Substitutions in a minibinder against Mini-ribonuclease 3

The target is Mini-ribonuclease 3 from Abyssicoccus albus.

Target sequence: MNEYNILTLAFMGDSVYDLYVRHHVIKSLKAKPNALQREATIYVSAKSQSKTAQYLIDSNFLNEDELDIFKRGKNAKIHSKAKNASVMDYRMSTGFEAVLGSLYMSHQIERLEQIVIHSIEYVEQEVK

Starting binder: MSAIAKLFQELVENLESSGVSPDDAIAEFYEVLKEMRANNVDDDEIDEFRAYAQEYAAKYLGQ

Predicted complex (target, then binder):
């Protein structure tokens, strides 16, 4: 088990997923610099991550340990001063990022990449 | 020094003076990042803050 705060793991997952998505957008979609953030947002937004996380759970893609970490991240108390329309999207995105961060920090890079690739494929199938 | 650099520096100083561990500081940076996104802060400012937080995290994890 990792010894880090679950939100620290979520922070690491945020960074890791952003890196993989930007790499994908540049290399596979040939996005130019002025479109990078717009193209990346399709994948990294809380709304997109929420739908992606729900898909991974419903399709049994996450193992038991990953589901436990997801639930810990989703249920973590965040003391945000502002909330927009979907508190659930932010909770789901935190869980998703905690899973990725946990795998990264425990050096499970092959599994991490497996989840990331599947997530990107799902997003592209949904938004075309 | 940009406004985001000054904000980050002040946040770190406040956390360290309060005895907050590096692990908990990184957790706080994540909360700030989520707040910035929820308030539609400009993407460039969000990226700048995240870059500073990533630099902080890299130093802690290298220990």
């Amino acid at each position: 088990m990792n010894e880090y705060n679950i939100l620290t793991l979520a922070f690491m997952g945020d960074s890791v997923y952003d890196l993989y998505v930007r790499h994908h957008v540049i290399k596979s979609l040939k996005a130019k610099p002025n479109a990078l953030q717009r193209e990346a947002t399709i994948y990294v937004s809380a709304k997109s991550q929420s739908k992606t996380a729900q898909y991974l759970i419903d399709s049994n893609f996450l193992n038991e340990d990953e589901l436990d970490i997801f639930k810990r991240g989703k249920n973590a108390k965040i003391h945000s001063k502002a909330k927009n329309a979907s508190v659930m999207d932010y909770r789901m995105s935190t869980g998703f990022e905690a899973v990725l961060g946990s795998l990264y920090m425990s050096h499970q890079i092959e599994r991490l990449e497996q989840i990331v690739i599947h997530s990107i494929e799902y997003v592209e199938q949904e938004v075309k | 020094m940009s406004a985001i650099a000054k904000l980050f520096q002040e946040l770190v100083e406040n956390l360290e003076s309060s005895g907050v561990s590096p692990d908990d500081a990184i957790a706080e940076f994540y909360e700030v990042l989520k707040e910035m996104r929820a308030n539609n802060v400009d993407d460039d400012e969000i990226d700048e803050f995240r870059a500073y937080a990533q630099e902080y995290a890299a130093k802690y994890l290298g220990q």

The structures and binding effects described here, however plausible, were computed and not measured.

Round 1. Consider I26M+N40G. Binder I26, in helix 2, lay against target T8 and F11, while N40 sat in a loop with no lasting target contact. The pair was predicted to improve binding and became the parent. M26 kept both contacts and G40 made none. Elsewhere, binder R50 gained packing against target F11 and S15, while binder L61 lost target M12 and M105. Flexible methionine may have fitted the surface better, or glycine may have eased the turn, but their effects could not be separated.

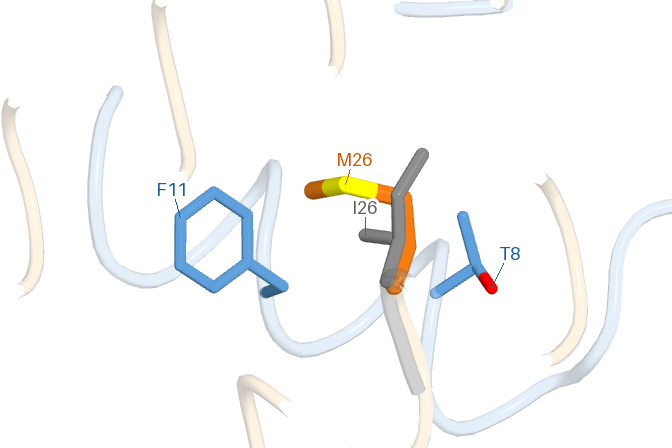
I26M beside target T8 and F11, with the old side chain in gray, the new one in orange and target residues in blue. In every panel, a dashed line is a polar contact in that particular model; only those that persist from model to model count as bonds in the text.

Round 2. D47R reversed a charge in helix 3, where the aspartate formed a salt bridge with target R22 and a hydrogen bond with target Q37. The variant was predicted to engage the target far less strongly than the parent did and was dropped. It had no reliable bound pose. A possible cause was crowding of positive charge, since binder R50 already lay close to target R22.

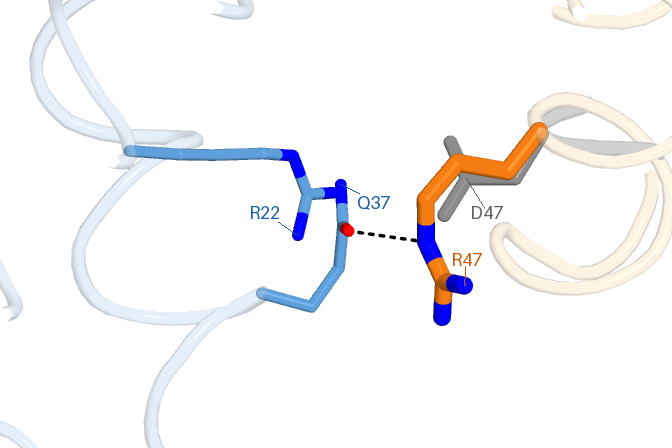
D47R with target R22 and Q37.

Round 3. M26K+E35Q altered helix 2, where M26 rested on target T8 and F11, and E35 on target S80. With these substitutions, predicted binding weakened sharply, and the parent stayed. The model could not place the variant with confidence. Burying a charged lysine beside an aromatic ring and threonine may have been costly, although E35Q could also have contributed.

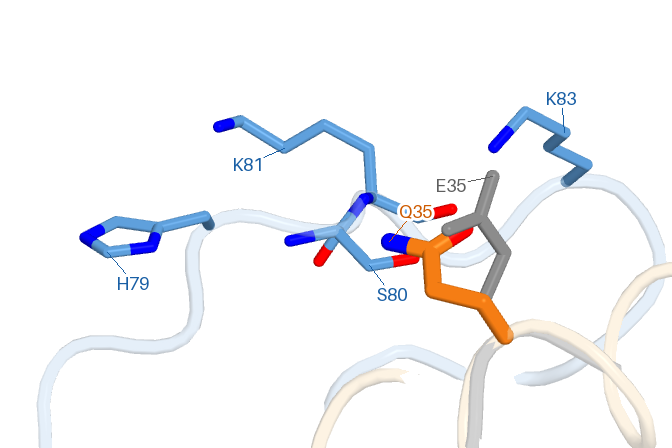
E35Q, overlaid on the parent's pose, with target H79, S80, K81 and K83.

Round 4. Next came E31Y+Q63R. Binder E31, in helix 2, touched target L7 and I78 and hydrogen-bonded to the backbone of target H79; Q63, at the binder's C-terminus, touched target M105. The pair worsened computed binding greatly and was discarded. No dependable pose emerged. Tyrosine may have been too bulky to preserve the link to the target loop, but the new terminal arginine could not be ruled out.

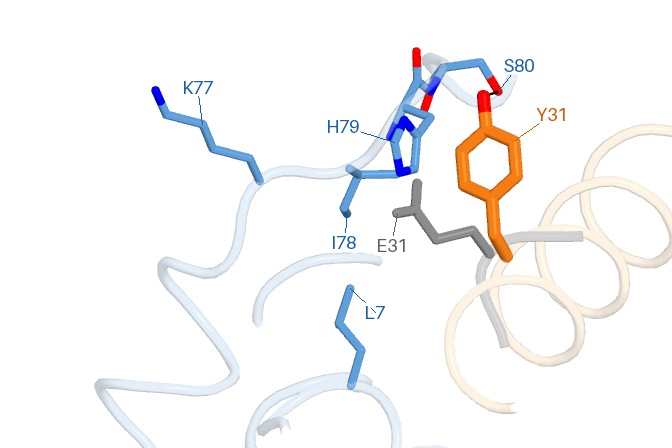
E31Y with target L7, K77, I78, H79 and S80.

Round 5. N14S changed a residue in binder helix 1 that had no persistent contact with the target. The variant was predicted to engage the target far more strongly than the parent did, and it became the new parent. S14 made no lasting contact either, so the interface did not explain the gain. An indirect effect on the binder's own fold was one possibility.

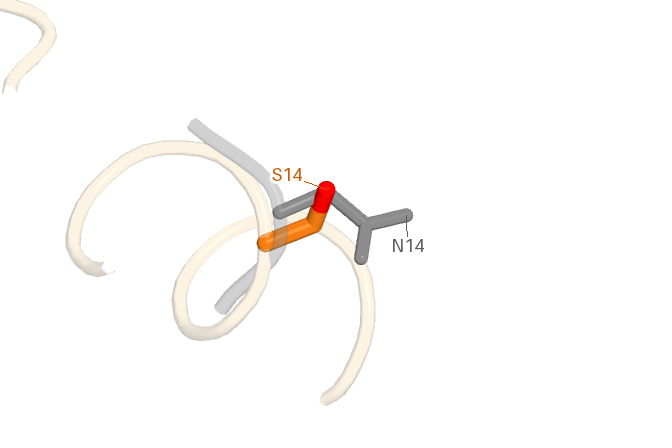
N14S, with no target residue near enough to be drawn.

Round 6. In D24S+D44E, binder D24 of helix 2 had only grazed target N5, while D44 of helix 3 had hydrogen-bonded to target Q37. With this pair, predicted binding held about steady, and the parent was kept. S24 had no regular partner, and E44 merely brushed Q37. Both original contacts therefore seemed dispensable, as polar contacts often are when water can take their place.

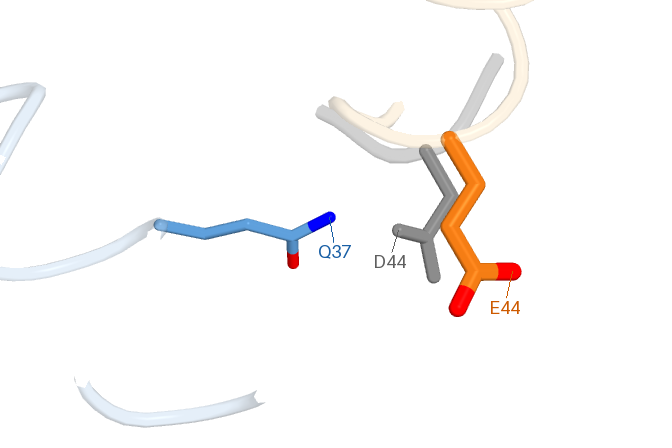
D44E with target Q37.

Round 7. Consider L61V, near the end of helix 3, where the leucine leaned on target Y4. It was predicted to worsen binding severely and was not kept. The variant's placement on the target was uncertain. Valine is shorter than leucine and, being branched next to the backbone, less suited to a helix. It may have fallen short of Y4 or unsettled the end of the binder.

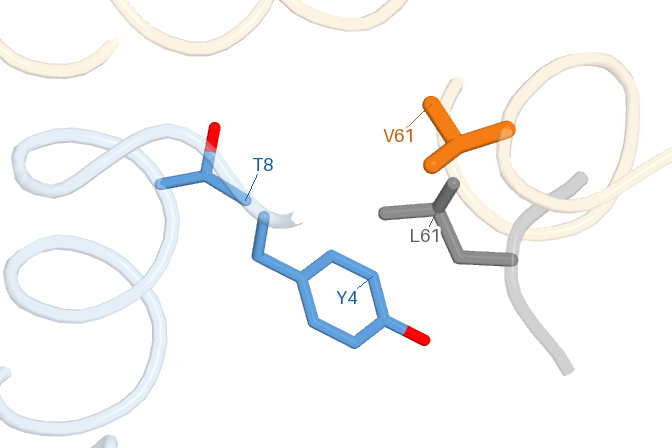
L61V with target Y4 and T8.

Round 8. L33K replaced a helix 2 leucine that packed against target F11. In the model, this variant engaged the target far less strongly than the parent did, and it was set aside. No trustworthy complex was obtained. Leucine offered the phenylalanine ring a compact nonpolar surface, and lysine probably spoiled that fit while bringing a charge into a sheltered spot.

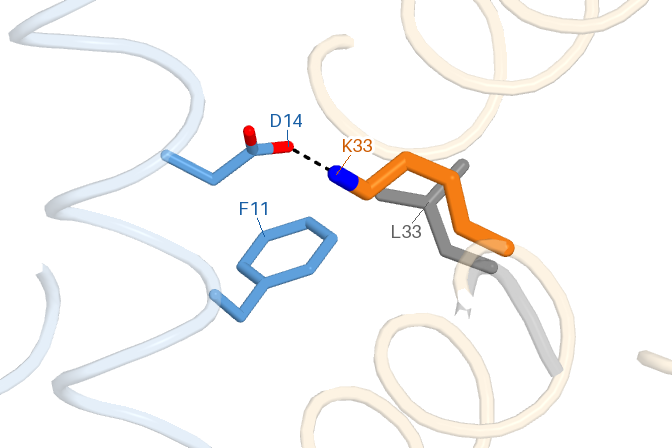
L33K with target F11 and D14.

Round 9. E31M+Q54H involved both contact helices. Binder E31 touched target L7 and I78 and bonded to the H79 backbone, while binder Q54 lay on target F11 and hydrogen-bonded to target S15. With the pair, predicted binding weakened, and the parent remained. M31 packed against L7, I78 and H79 but lost the hydrogen bond. H54 retained F11 and the S15 bond, and added packing against target M12 and S15. The extra packing may not have repaid the lost backbone bond, though neither substitution was tested alone.

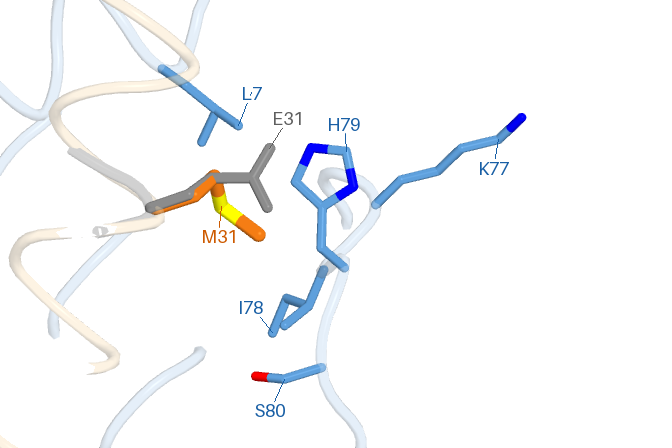
E31M with target L7, K77, I78, H79 and S80.

Round 10. M26Q+D44F followed. Binder M26 covered target T8 and F11, and binder D44 hydrogen-bonded to target Q37. The pair lowered computed binding steeply and was dropped. Its bound arrangement could not be settled. As in round 3, a polar residue at position 26 accompanied a large loss, suggesting a need for nonpolar packing there. Round 6 had tolerated losing the D44 bond, but a bulky phenylalanine might have caused trouble of its own.

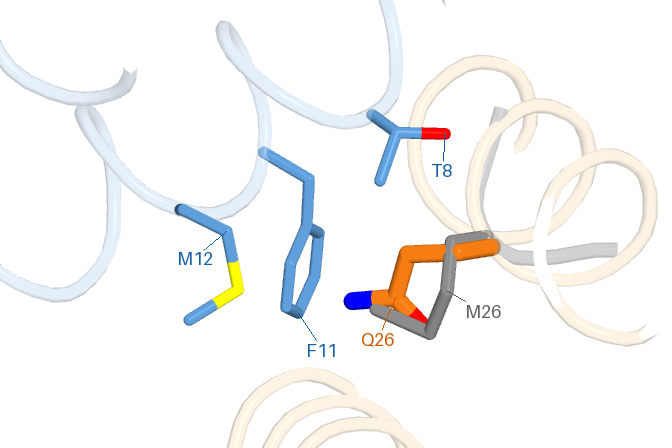
M26Q, overlaid on the parent's pose, with target T8, F11 and M12.

Round 11. L33Y+D47E enlarged two binder residues: L33, which sat against target F11, and D47, which paired with target R22 and hydrogen-bonded to target Q37. The variant was expected to engage the target far less strongly than the parent did and went no further. It yielded no convincing pose. Tyrosine may have overfilled the space beside F11, or glutamate may have held the same charge at an awkward distance.

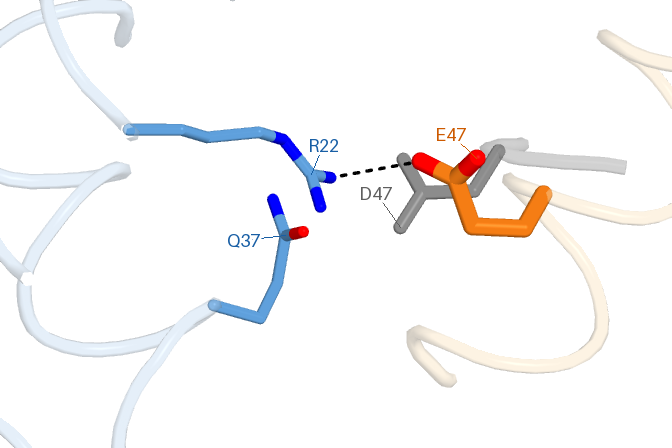
D47E with target R22 and Q37.

Round 12. L33Y+R37K lay within helix 2, where L33 met target F11 and R37 formed a salt bridge with target D14. With these substitutions, predicted binding fell sharply, leaving the parent in place. Again the model gave no secure placement. L33Y was common to this round and the previous one, making it the simpler suspect. However, lysine lacks arginine's broad hydrogen-bonding head and might also have paired less well with D14.

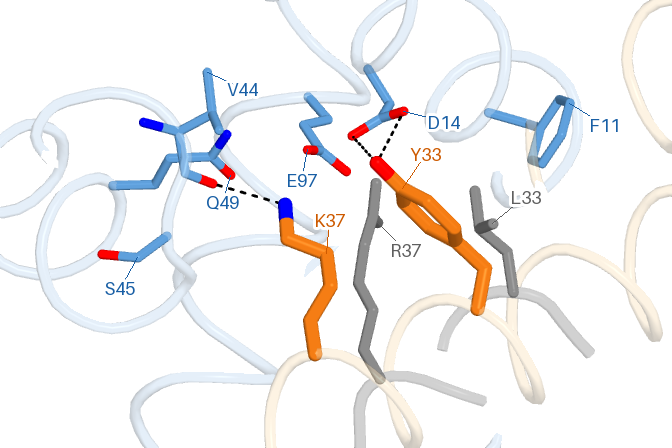
R37K and L33Y with target F11, D14, V44, S45, Q49 and E97.

Round 13. Consider K34M+A38M, one turn apart on helix 2. Binder K34 lay on target Y90 and hydrogen-bonded to target S93, while binder A38 touched target A82 and Y90. The pair was predicted to improve binding and became the parent. M34 gave up the S93 bond, kept Y90 and gained target I78; M38 kept both of the alanine's partners. Two flexible nonpolar side chains probably suited the patch around the Y90 ring, though their separate contributions remained unknown.

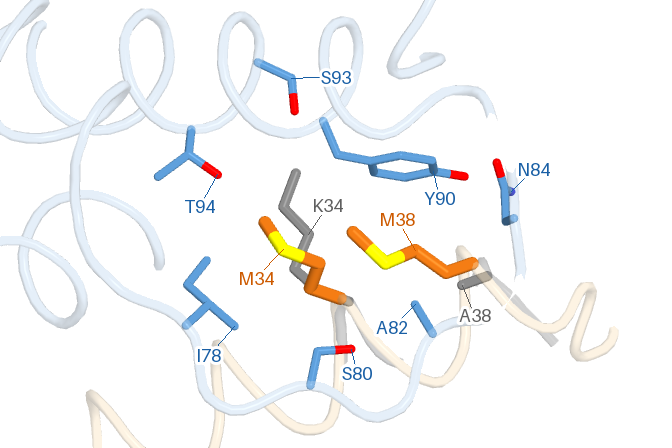
A38M and K34M with target I78, S80, A82, N84, Y90, S93 and T94.

Round 14. D47R+R50K changed helix 3. Binder D47 formed a salt bridge with target R22. Binder R50 packed against target F11 and D18, formed salt bridges with target D14 and D18, and lay near the like-charged R22. The variant was predicted to engage the target about as strongly as the parent did, and the parent was retained. R47 sat near R22 and hydrogen-bonded to target Q37, while K50 kept only the D14 bridge. The R22 salt bridge was thus not essential here. Lysine at position 50 may have eased the charge crowding suspected in round 2, although the parent had also changed since then.

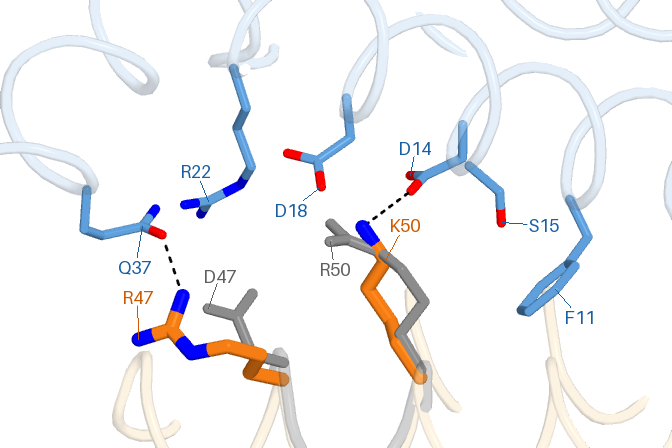
R50K and D47R with target F11, D14, S15, D18, R22 and Q37.

Round 15. L33R+M38L replaced the binder leucine beside target F11 and the methionine against target A82 and Y90. With the pair, modelled binding weakened greatly, and the variant was discarded. No well-defined pose was found. Arginine at position 33 was the likelier cause, since lysine alone had produced a similar loss there. The effect of leucine at position 38 stayed unresolved.

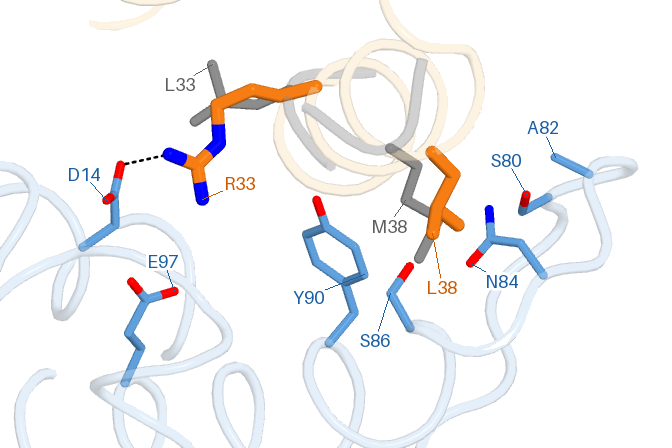
M38L and L33R with target D14, S80, A82, N84, S86, Y90 and E97.

Round 16. Next was A27I+D47E. Binder A27, in helix 2, nestled against target N5 and made a backbone hydrogen bond with target T8; binder D47 paired with target R22. The combination was predicted to worsen binding markedly and was not adopted. Its position on the target remained in doubt. Isoleucine may have been too large for so close an approach. D47E had also been present in the loss of round 11, however, so either substitution could have been responsible.

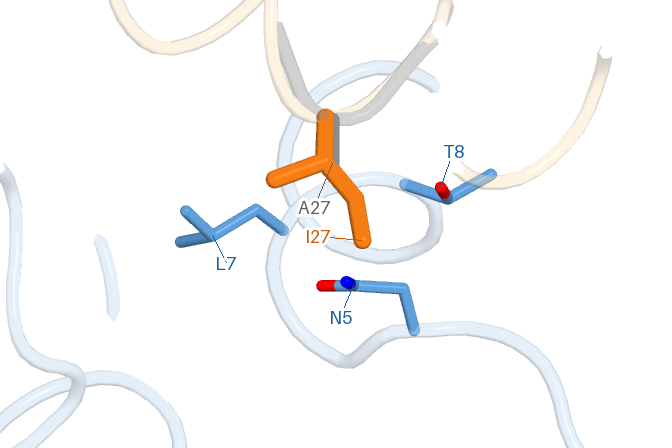
A27I, overlaid on the parent's pose, with target N5, L7 and T8.

Round 17. R50K was tried alone, replacing the arginine that lay on target F11, bridged to target D14 and D18, and sat near target R22. The variant was predicted to engage the target about as strongly as the parent did, so the parent stood. K50 retained just the D14 salt bridge. Relief from repulsion by R22 may have offset the lost contacts, or those contacts may have added little.

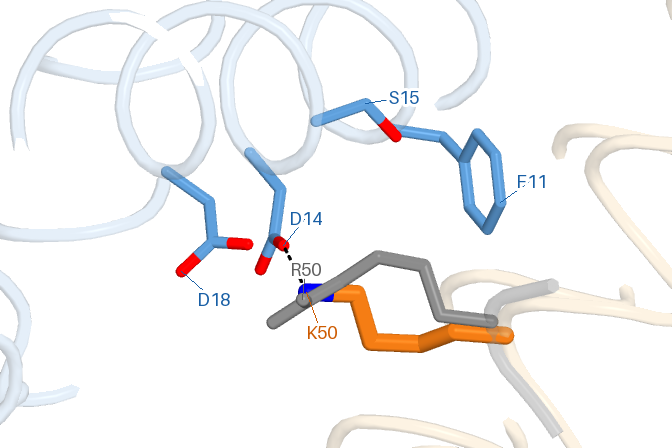
R50K with target F11, D14, S15 and D18.

The best design overall came from round 13. It carried N14S+I26M+K34M+A38M+N40G and was predicted to bind far better than the starting binder, with a confidently modelled interface.

Final binder: MSAIAKLFQELVESLESSGVSPDDAMAEFYEVLMEMRMNGVDDDEIDEFRAYAQEYAAKYLGQ

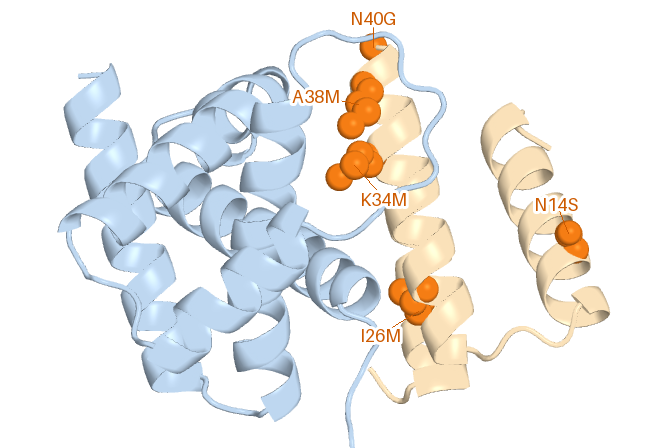
The final complex, with the target in pale blue, the binder in pale orange and side chains that differ from the start as orange spheres.

For this target, the predictions favored nonpolar packing around target F11, supplied by binder M26, L33 and A53, and around target I78, A82 and Y90, supplied by the binder's M34 and M38. Binder Y30 also covered F11 while hydrogen-bonding to target T94 and E97, and binder D23 bonded to target N5 and T8; neither was varied.

Among polar contacts, the favored designs kept binder E31 against the target H79 backbone, Q54 against target S15, and R37 against target D14. Binder position 50 accepted arginine or lysine beside D14. Aspartate was the safest choice at position 47, opposite target R22, where arginine was tolerated only in a variant that also carried K50. Serine was favored at binder position 14, away from the interface.

The clearest things to avoid in the binder were lysine at position 33, valine at 61, and arginine at both 47 and 50. Less certainly, because they appeared only in paired substitutions, the predictions also disfavored polar residues at 26, bulk at 27, tyrosine or arginine at 33, loss of the glutamate at 31, and glutamate at 47.